# Mutating a nanobody against an IrrE N-terminal-like domain protein

The target is an IrrE N-terminal-like domain-containing protein from Flavobacteriales.

Target sequence: MPVKEKSLEVEKILFFLDEIGIKVVEKDLDNTFLPGLALGPSCIYIDFDKLLYPGDILHEAGHLAVTTTVERELVGTDKMATNWPTEGEEIATILWSFAAAKHLKLPIEFVFHPNGYKNDSEWLISNFNDENYIGLPFLEWAGLTLGKERAANEGKEAFPAMIKWLRE

Starting nanobody, numbered sequentially along the chain: EVQLVESGGGVVQPGGSLRLSCAASGFTILASRISWVRQAPGKGPEWVSSILALLGHILYADSVKGRFTISRDNSKNTLYLQMNSLRPEDTALYYCAKESIYYGRIQYSSQGTLVTVSS

Folding the sequences together gives this model.
Amino acid sequence: MPVKEKSLEVEKILFFLDEIGIKVVEKDLDNTFLPGLALGPSCIYIDFDKLLYPGDILHEAGHLAVTTTVERELVGTDKMATNWPTEGEEIATILWSFAAAKHLKLPIEFVFHPNGYKNDSEWLISNFNDENYIGLPFLEWAGLTLGKERAANEGKEAFPAMIKWLRE
Amino acid sequence: EVQLVESGGGVVQPGGSLRLSCAASGFTILASRISWVRQAPGKGPEWVSSILALLGHILYADSVKGRFTISRDNSKNTLYLQMNSLRPEDTALYYCAKESIYYGRIQYSSQGTLVTVSS
């Protein structure tokens, strides 16, 4: 059974993931860390009957997105590095998911919901609304976006505008 | 192997101070949410304070705000809890816990150190 009837928000997210090249596979899942979600090689497994917070899809997509193409294919296998995600990748994922929510015109509370970041949710929202983009150095270094200085020098839009969505 | 080892507990008079330490091995405290949790005799666990170091975000329970300060030393991979103006109701077993950043699930915890505030 789907998440009841797939909401408009879920359909927006699924369409976006298809556009940027993240594969989604429907699957029965048991005892996952995030309700109804698991990561596989370059893909997200979704059990729509168990999915509680559709914004979690963008969080998991962020982990795949900030991981290199080569390492992304190892996710969910015993060949994946035991220290994945790294410290920088964790922070980059948070900011990536904020950019995705803005792009999709979803309320950012959809991703930064109470069960996701708990008491940090409002703090993160406040920082990002004040343009304190924690994680931007990683996203910029990985070639996904530009900070204000580089954007101005190159005549392009700065974060939250994205140059591309997946790290190579 | 992930380990959290706390120290610094003891007996102190009301109004006194103690400093707890939590040394981590097997992971860096920078990349994690680390919390101090306490459990008073006969009660359930109570969250005290947390730090999400990569984001620079520190939180305190209302019951300890202004009296307790969480801090860290990255070179020693150690978390601290400075407890000032201690009260009898602060008497508890104090432990530190590593939590996931997303969903805040406890992944590892220390055994705990007893803090007793009494005259």

All structures and outcomes here are computed predictions rather than measurements, and real binding may differ.

## 1. A31L/L54I

Q: Binder A31, in CDR1, touches target E87, while binder L54, in CDR2, touches target E87 and I91. True or false: with A31L/L54I, predicted binding falls below that of the starting nanobody.

A: False; it is predicted to be far better, and this becomes the working design. L31 still meets E87, I54 lies against target I134, and binder L55 gains a backbone hydrogen bond to target W123. Better hydrophobic fit may be responsible, but neither mutation can be credited alone.

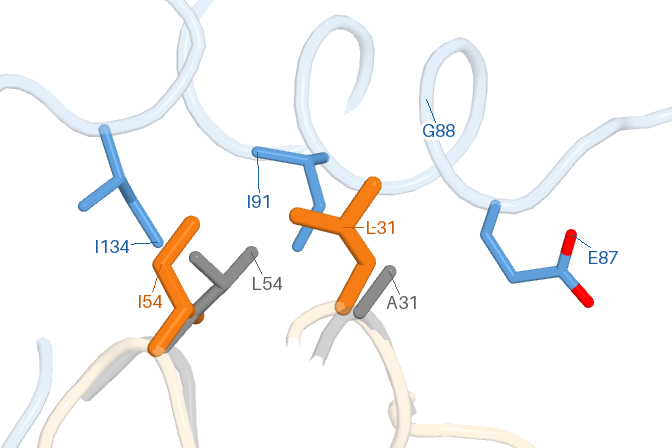
A31L/L54I near target E87, I91 and I134, with old side chains gray (overlaid on the new pose), new ones orange and target residues blue. Dashes in these pictures mark polar contacts in a single prediction; the text counts only contacts that most of the models share.

## 2. Y102R

Q: Binder Y102, in CDR3, contacts target L34, H59, G116 and Y117 and hydrogen-bonds to D56 and H113. With Y102R, would the complex be more or less stable?

A: Less stable, as modelled. Arginine forms a salt bridge with target D56 and hydrogen bonds to H59 and the G116 backbone, but loses L34 and H113. Charge pairing apparently cannot replace the ring's fit.

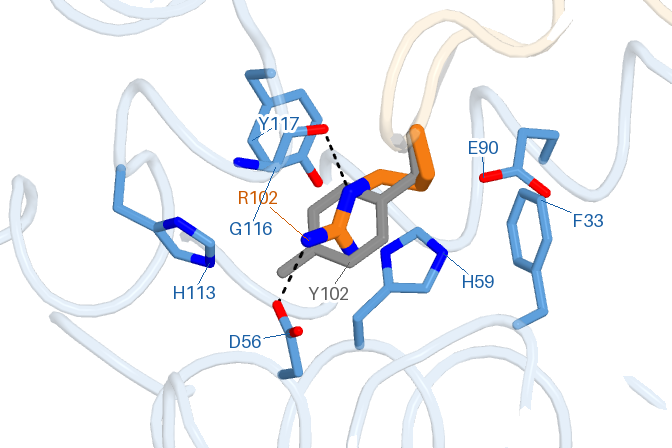
Y102R among target D56, H59, H113 and Y117.

## 3. H57G/I58T

Q: In CDR2, binder H57 hydrogen-bonds to target D120 and rests against W123; binder I58 has no consistent contact. Would H57G/I58T hurt the binder's grip?

A: Yes, predicted binding weakens greatly, and no reliable pose emerges. Losing the histidine side chain is a plausible cause, though I58T may contribute.

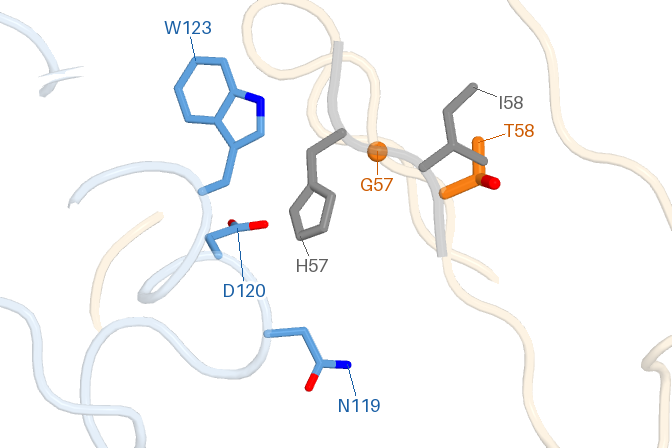
H57G/I58T beside target N119, D120 and W123.

## 4. F27Y

Q: Binder F27, in CDR1, only grazes target E87. With F27Y, is binding tightened or loosened?

A: Loosened, according to the prediction. Tyrosine is just as peripheral, while binder K98 loses its packing against E87. The added hydroxyl may act indirectly, but the contacts do not show how.

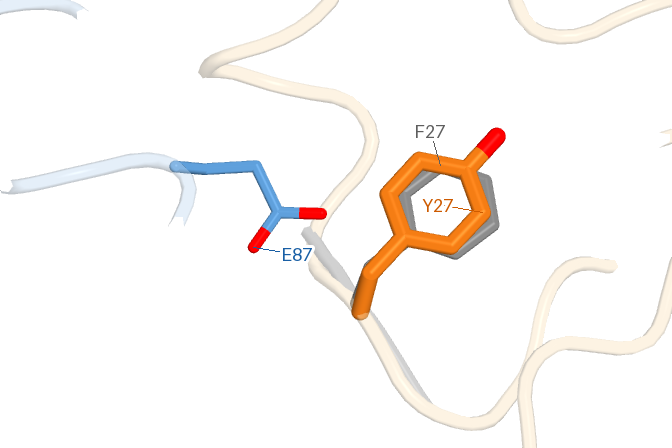
F27Y near target E87.

## 5. S32I/Y103F

Q: Binder S32, in CDR1, skims target E87. Binder Y103, in CDR3, contacts target F33, L34, P35 and H113, hydrogen-bonds to D56 and pairs backbones with G116. True or false: with S32I/Y103F, predicted binding no longer matches the working design's.

A: True, it is predicted to be far weaker, with no dependable pose. Phenylalanine lacks the hydroxyl for bonding to D56, a likely cost, although the bulkier I32 could also interfere.

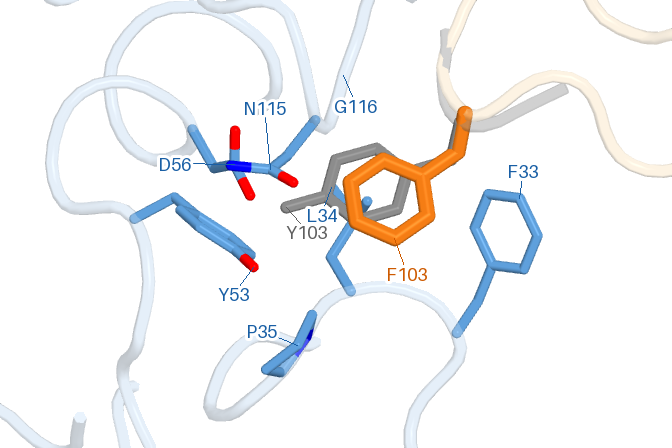
Y103F among target F33, L34, P35, D56 and G116.

## 6. Y103F/R105Q

Q: Binder Y103 bonds to target D56, and its CDR3 neighbour R105 leans on target F33. If Y103F/R105Q went in, would the complex be more or less stable?

A: Much less stable in the model, which cannot place the binder with confidence. Two candidates sharing Y103F now fare alike, pointing to the hydroxyl without isolating it.

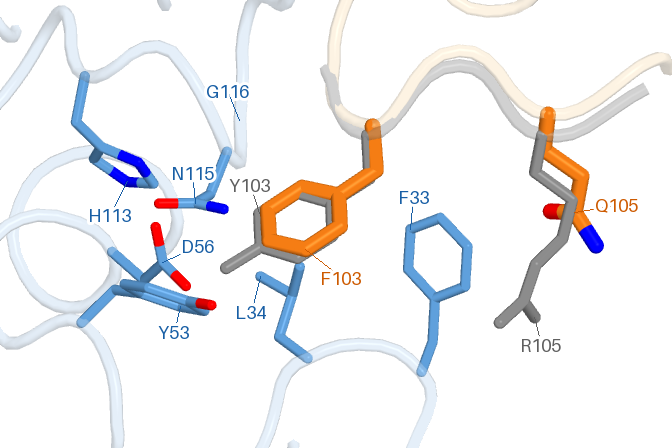
Y103F/R105Q near target F33, D56 and G116.

## 7. L31N/S32T

Q: Binder L31 sits against target E87, which binder S32 scarcely reaches. Would L31N/S32T hurt the grip on the target?

A: Yes, it is expected to weaken binding sharply. N31 only brushes E87, and T32 has no lasting contact. Leucine's nonpolar bulk may cover the glutamate's carbon chain better than asparagine can, though the two mutations are not separated.

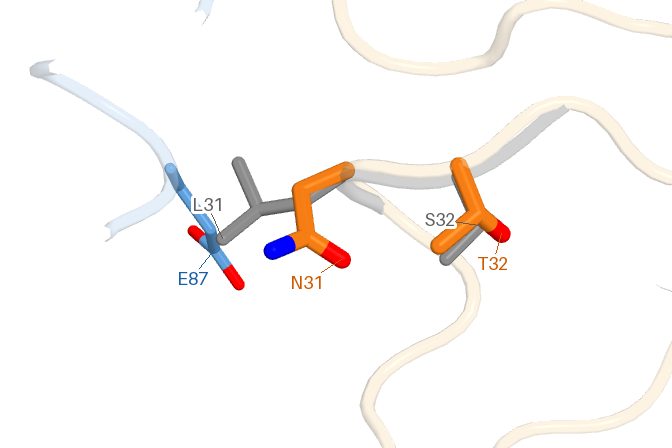
L31N/S32T near target E87, with the old binder overlaid on the new pose.

## 8. L59K

Q: Binder L59, at the end of CDR2, touches target N119. With L59K, is binding tightened or loosened?

A: Greatly loosened, the model suggests. Lysine keeps the N119 contact and adds a salt bridge to target D120, so the contacts do not explain the drop. One possibility is that binder R33, already paired with D120, makes another positive charge unwelcome.

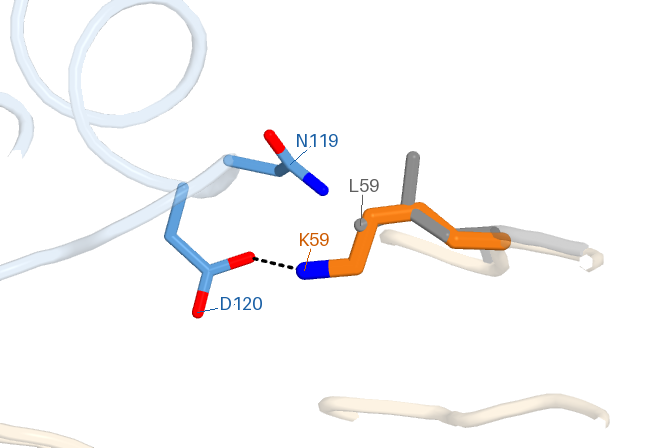
L59K beside target N119 and D120.

## 9. Y103K/R105N

Q: Binder Y103 spans target F33, L34, P35, D56, H113 and G116, and binder R105 also meets F33. True or false: with Y103K/R105N, the nanobody is expected to bind less well than the working design.

A: True, predicted binding is weaker. K103 forms a salt bridge with target D56, bonds to N115 and keeps the G116 backbone bond, but loses P35 and H113. N105 still touches F33. Retaining a partner for D56 may explain why this pair costs less than those containing Y103F.

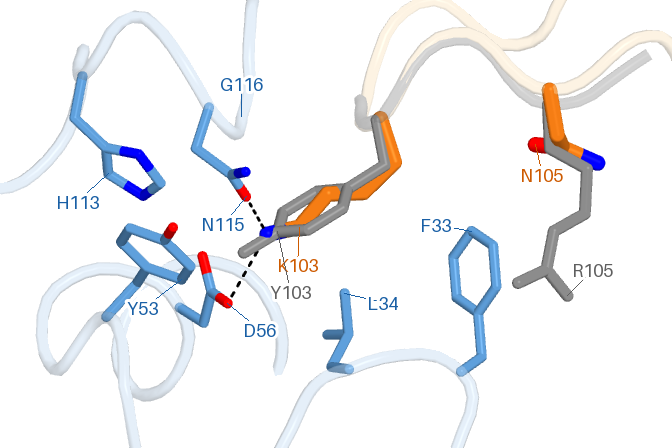
Y103K/R105N among target F33, D56, N115 and G116.

## 10. Y102H/G104S

Q: Binder Y102 hydrogen-bonds to target D56 and H113, whereas binder G104 makes no regular contact. With Y102H/G104S in CDR3, would the complex be more or less stable?

A: Less stable, by prediction. H102 bonds to target D56 and H59, and S104 grazes target K118. Neither H102 nor binder Y103 now reaches H113. The smaller ring may fill the site less well, or the loop may miss glycine's flexibility.

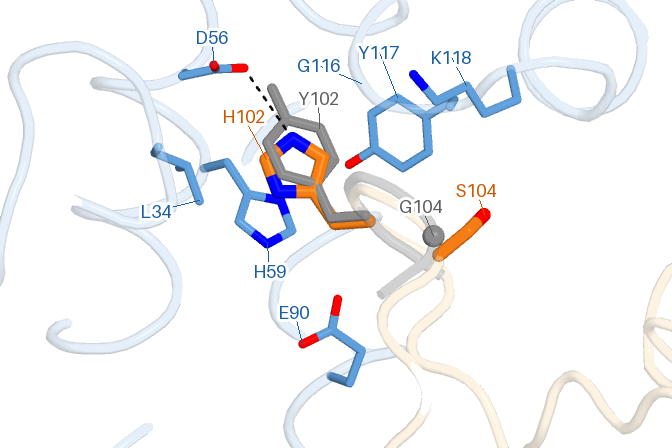
Y102H/G104S near target D56, H59, Y117 and K118.

## 11. I101N

Q: Binder I101, in CDR3, nestles against target I94 and Y117. Would I101N hurt the binder's hold?

A: Yes, computed binding is far weaker, and the pose becomes uncertain. Asparagine is similar in size but polar, so these helical residues probably need a hydrophobic partner.

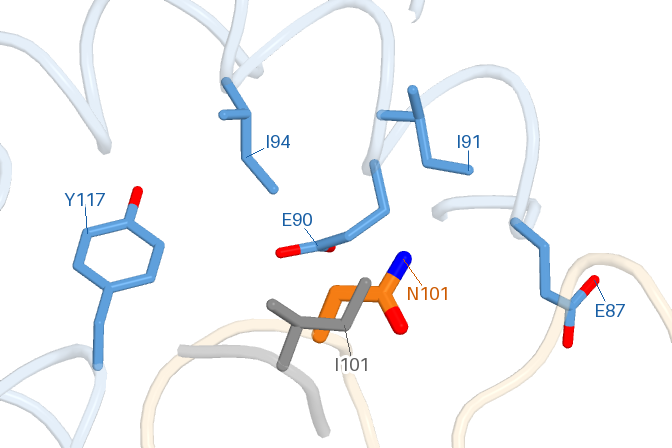
I101N beside target E90, I91, I94 and Y117.

## 12. H57Y

Q: Binder H57 combines packing against target W123 with a hydrogen bond to D120. With H57Y, is binding tightened or loosened?

A: Loosened severely in the prediction, leaving no trustworthy pose to inspect. An aromatic ring alone seems insufficient; tyrosine may be too long to reproduce histidine's bond.

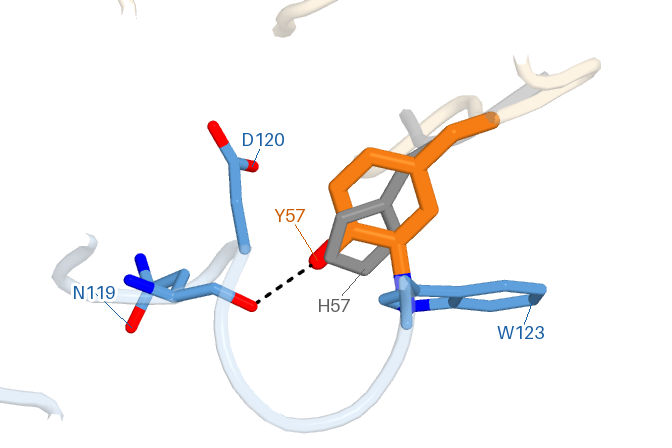
H57Y near target N119, D120 and W123.

## 13. L55Y/Y102H

Q: Binder L55, in CDR2, contacts target W123, L124, N127 and I134, while binder Y102 bonds to target D56 and H113. True or false: with L55Y/Y102H, predicted binding falls short of the working design's.

A: False; it is predicted to bind about as well, and the working design stays unchanged. Y55 trades packing on target W123 and N127 for F128, and H102 again bonds to D56 and H59. A gain at position 55 might offset a loss at 102, or both mutations might be neutral.

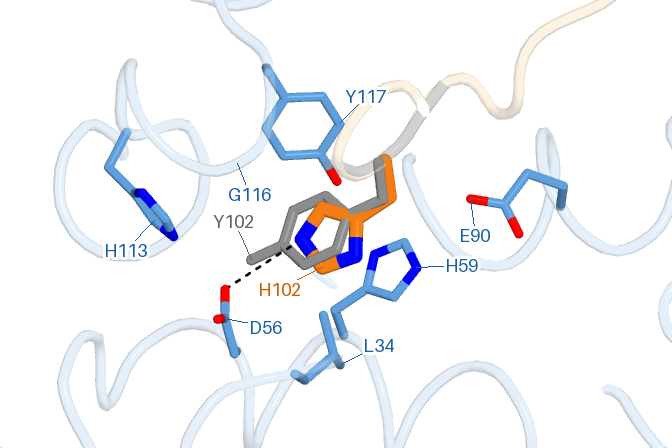
Y102H among target D56, H59, H113 and Y117.

## 14. L31V/R105T

Q: Binder L31 rests on target E87, and binder R105 on target F33. If L31V/R105T went in, would the complex be more or less stable?

A: Far less stable, as computed. Both shorter residues keep their partners, but binder K98, at the base of CDR3, loses its packing and salt bridge with E87. That indirect loss may matter, though it cannot be assigned to either mutation.

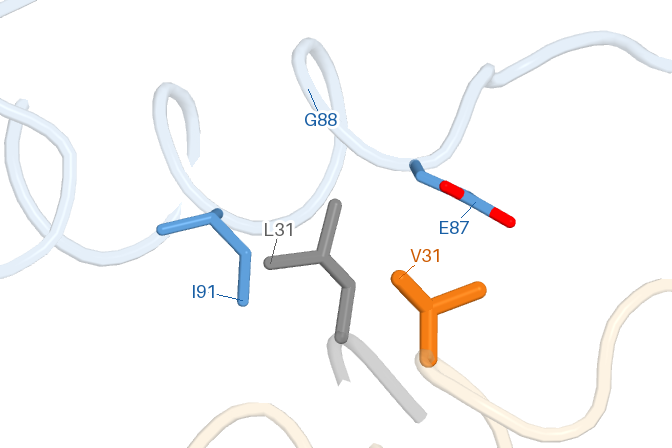
L31V near target E87, G88 and I91.

## 15. L55F

Q: Binder L55 lies among target W123, L124, N127 and I134, with its backbone bonded to W123. Would L55F hurt the binder's grip?

A: No, predicted binding improves, and this candidate becomes the working design. F55 keeps the backbone bond and the L124 and I134 contacts, exchanging packing on W123 and N127 for target F128. A ring seems to suit this hydrophobic patch, consistent with tyrosine also reaching F128.

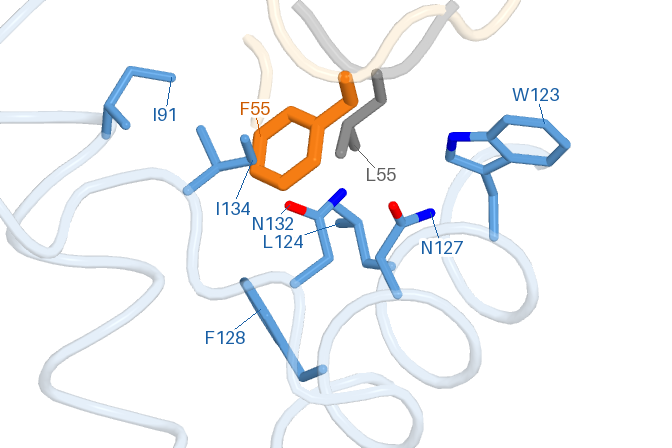
L55F among target W123, L124, F128 and I134.

## 16. G56S

Q: Binder G56, in CDR2, makes only glancing contact with target W123. With G56S, is binding tightened or loosened?

A: Seemingly neither, in the model, so glycine stays. Serine also just skims W123, suggesting room for a small side chain but little for it to do.

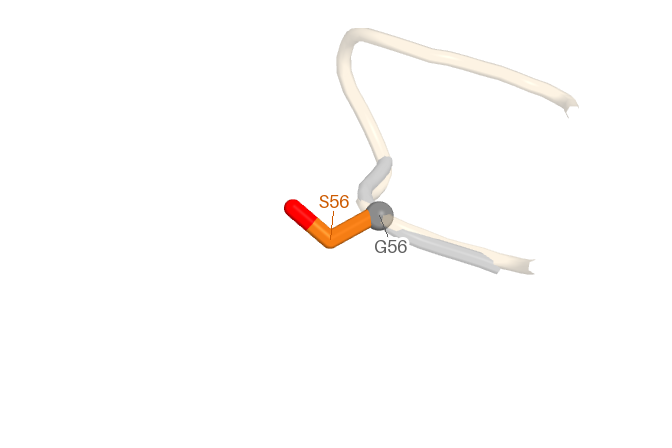
G56S, with no target residue close enough to be drawn.

## 17. H57F

Q: Binder H57 still bonds to target D120 and lies against W123. True or false: with H57F, the nanobody is expected to bind less well than the working design.

A: True, and the predicted loss is large. F57 touches target D120, W123 and L124, but its ring cannot hydrogen-bond to D120, and binder F55 loses its backbone bond to W123. Extra packing apparently does not repay those bonds.

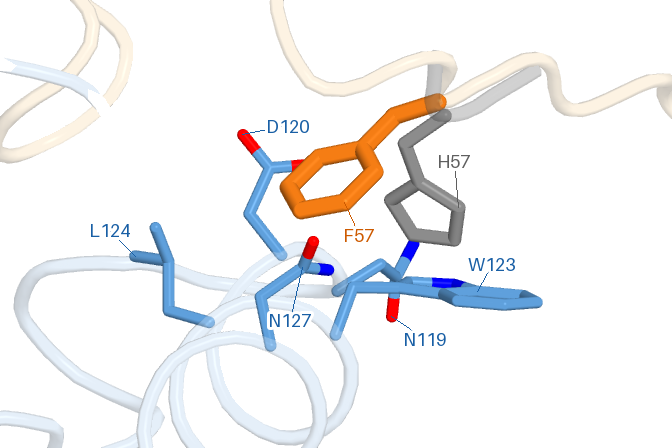
H57F beside target D120, W123 and L124.

## 18. H57L

Q: Binder H57 offers a polar ring to target D120 and W123. With H57L, would the complex be more or less stable?

A: Much less stable, the model predicts. Leucine touches both residues without the hydrogen bond, and binder L52 and L59 lose contact with target D120 and N119, respectively. Together, the replacements suggest that histidine's shape and bonding both matter.

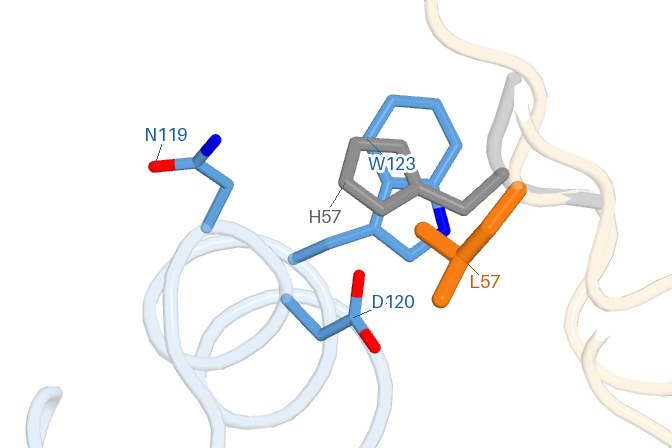
H57L near target N119, D120 and W123.

## What this target wants from a binder

The best design is candidate 15, which carries A31L/L54I/L55F and is predicted to bind far better than the start, with a confidently modelled interface.

Final sequence: EVQLVESGGGVVQPGGSLRLSCAASGFTILLSRISWVRQAPGKGPEWVSSILAIFGHILYADSVKGRFTISRDNSKNTLYLQMNSLRPEDTALYYCAKESIYYGRIQYSSQGTLVTVSS

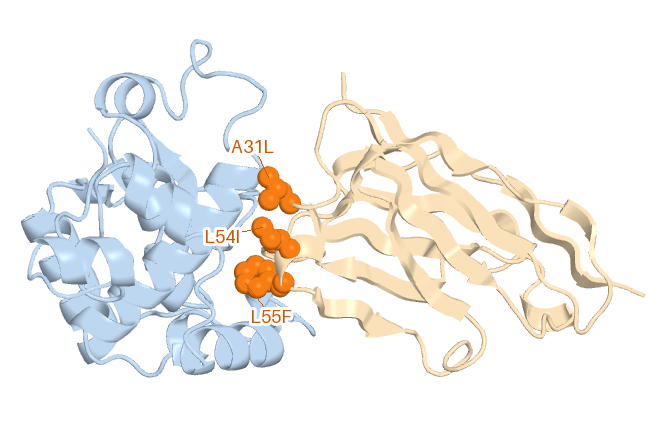
The final complex, with the target pale blue, the binder pale orange and the A31L/L54I/L55F side chains as orange spheres.

In the binder's CDR3, the predictions favor hydrophobic I101 against target I94 and Y117, and tyrosines at 102 and 103, which pack broadly while hydrogen-bonding to target D56. In CDR2, they favor I54 and aromatic F55 on the patch formed by target L124, F128 and I134. Target D120 is best served by binder H57 alongside binder R33, and target E87 by binder L31 and K98. Support for L31, I54, Y103 and R105 comes only from paired mutations.

The predictions argue against replacing binder H57, making I101 polar, removing the Y103 hydroxyl or adding one at F27. They also discourage trading nonpolar or aromatic side chains for positive ones at binder positions 59, 102 and 103: each such candidate gains a salt bridge yet is expected to bind less well.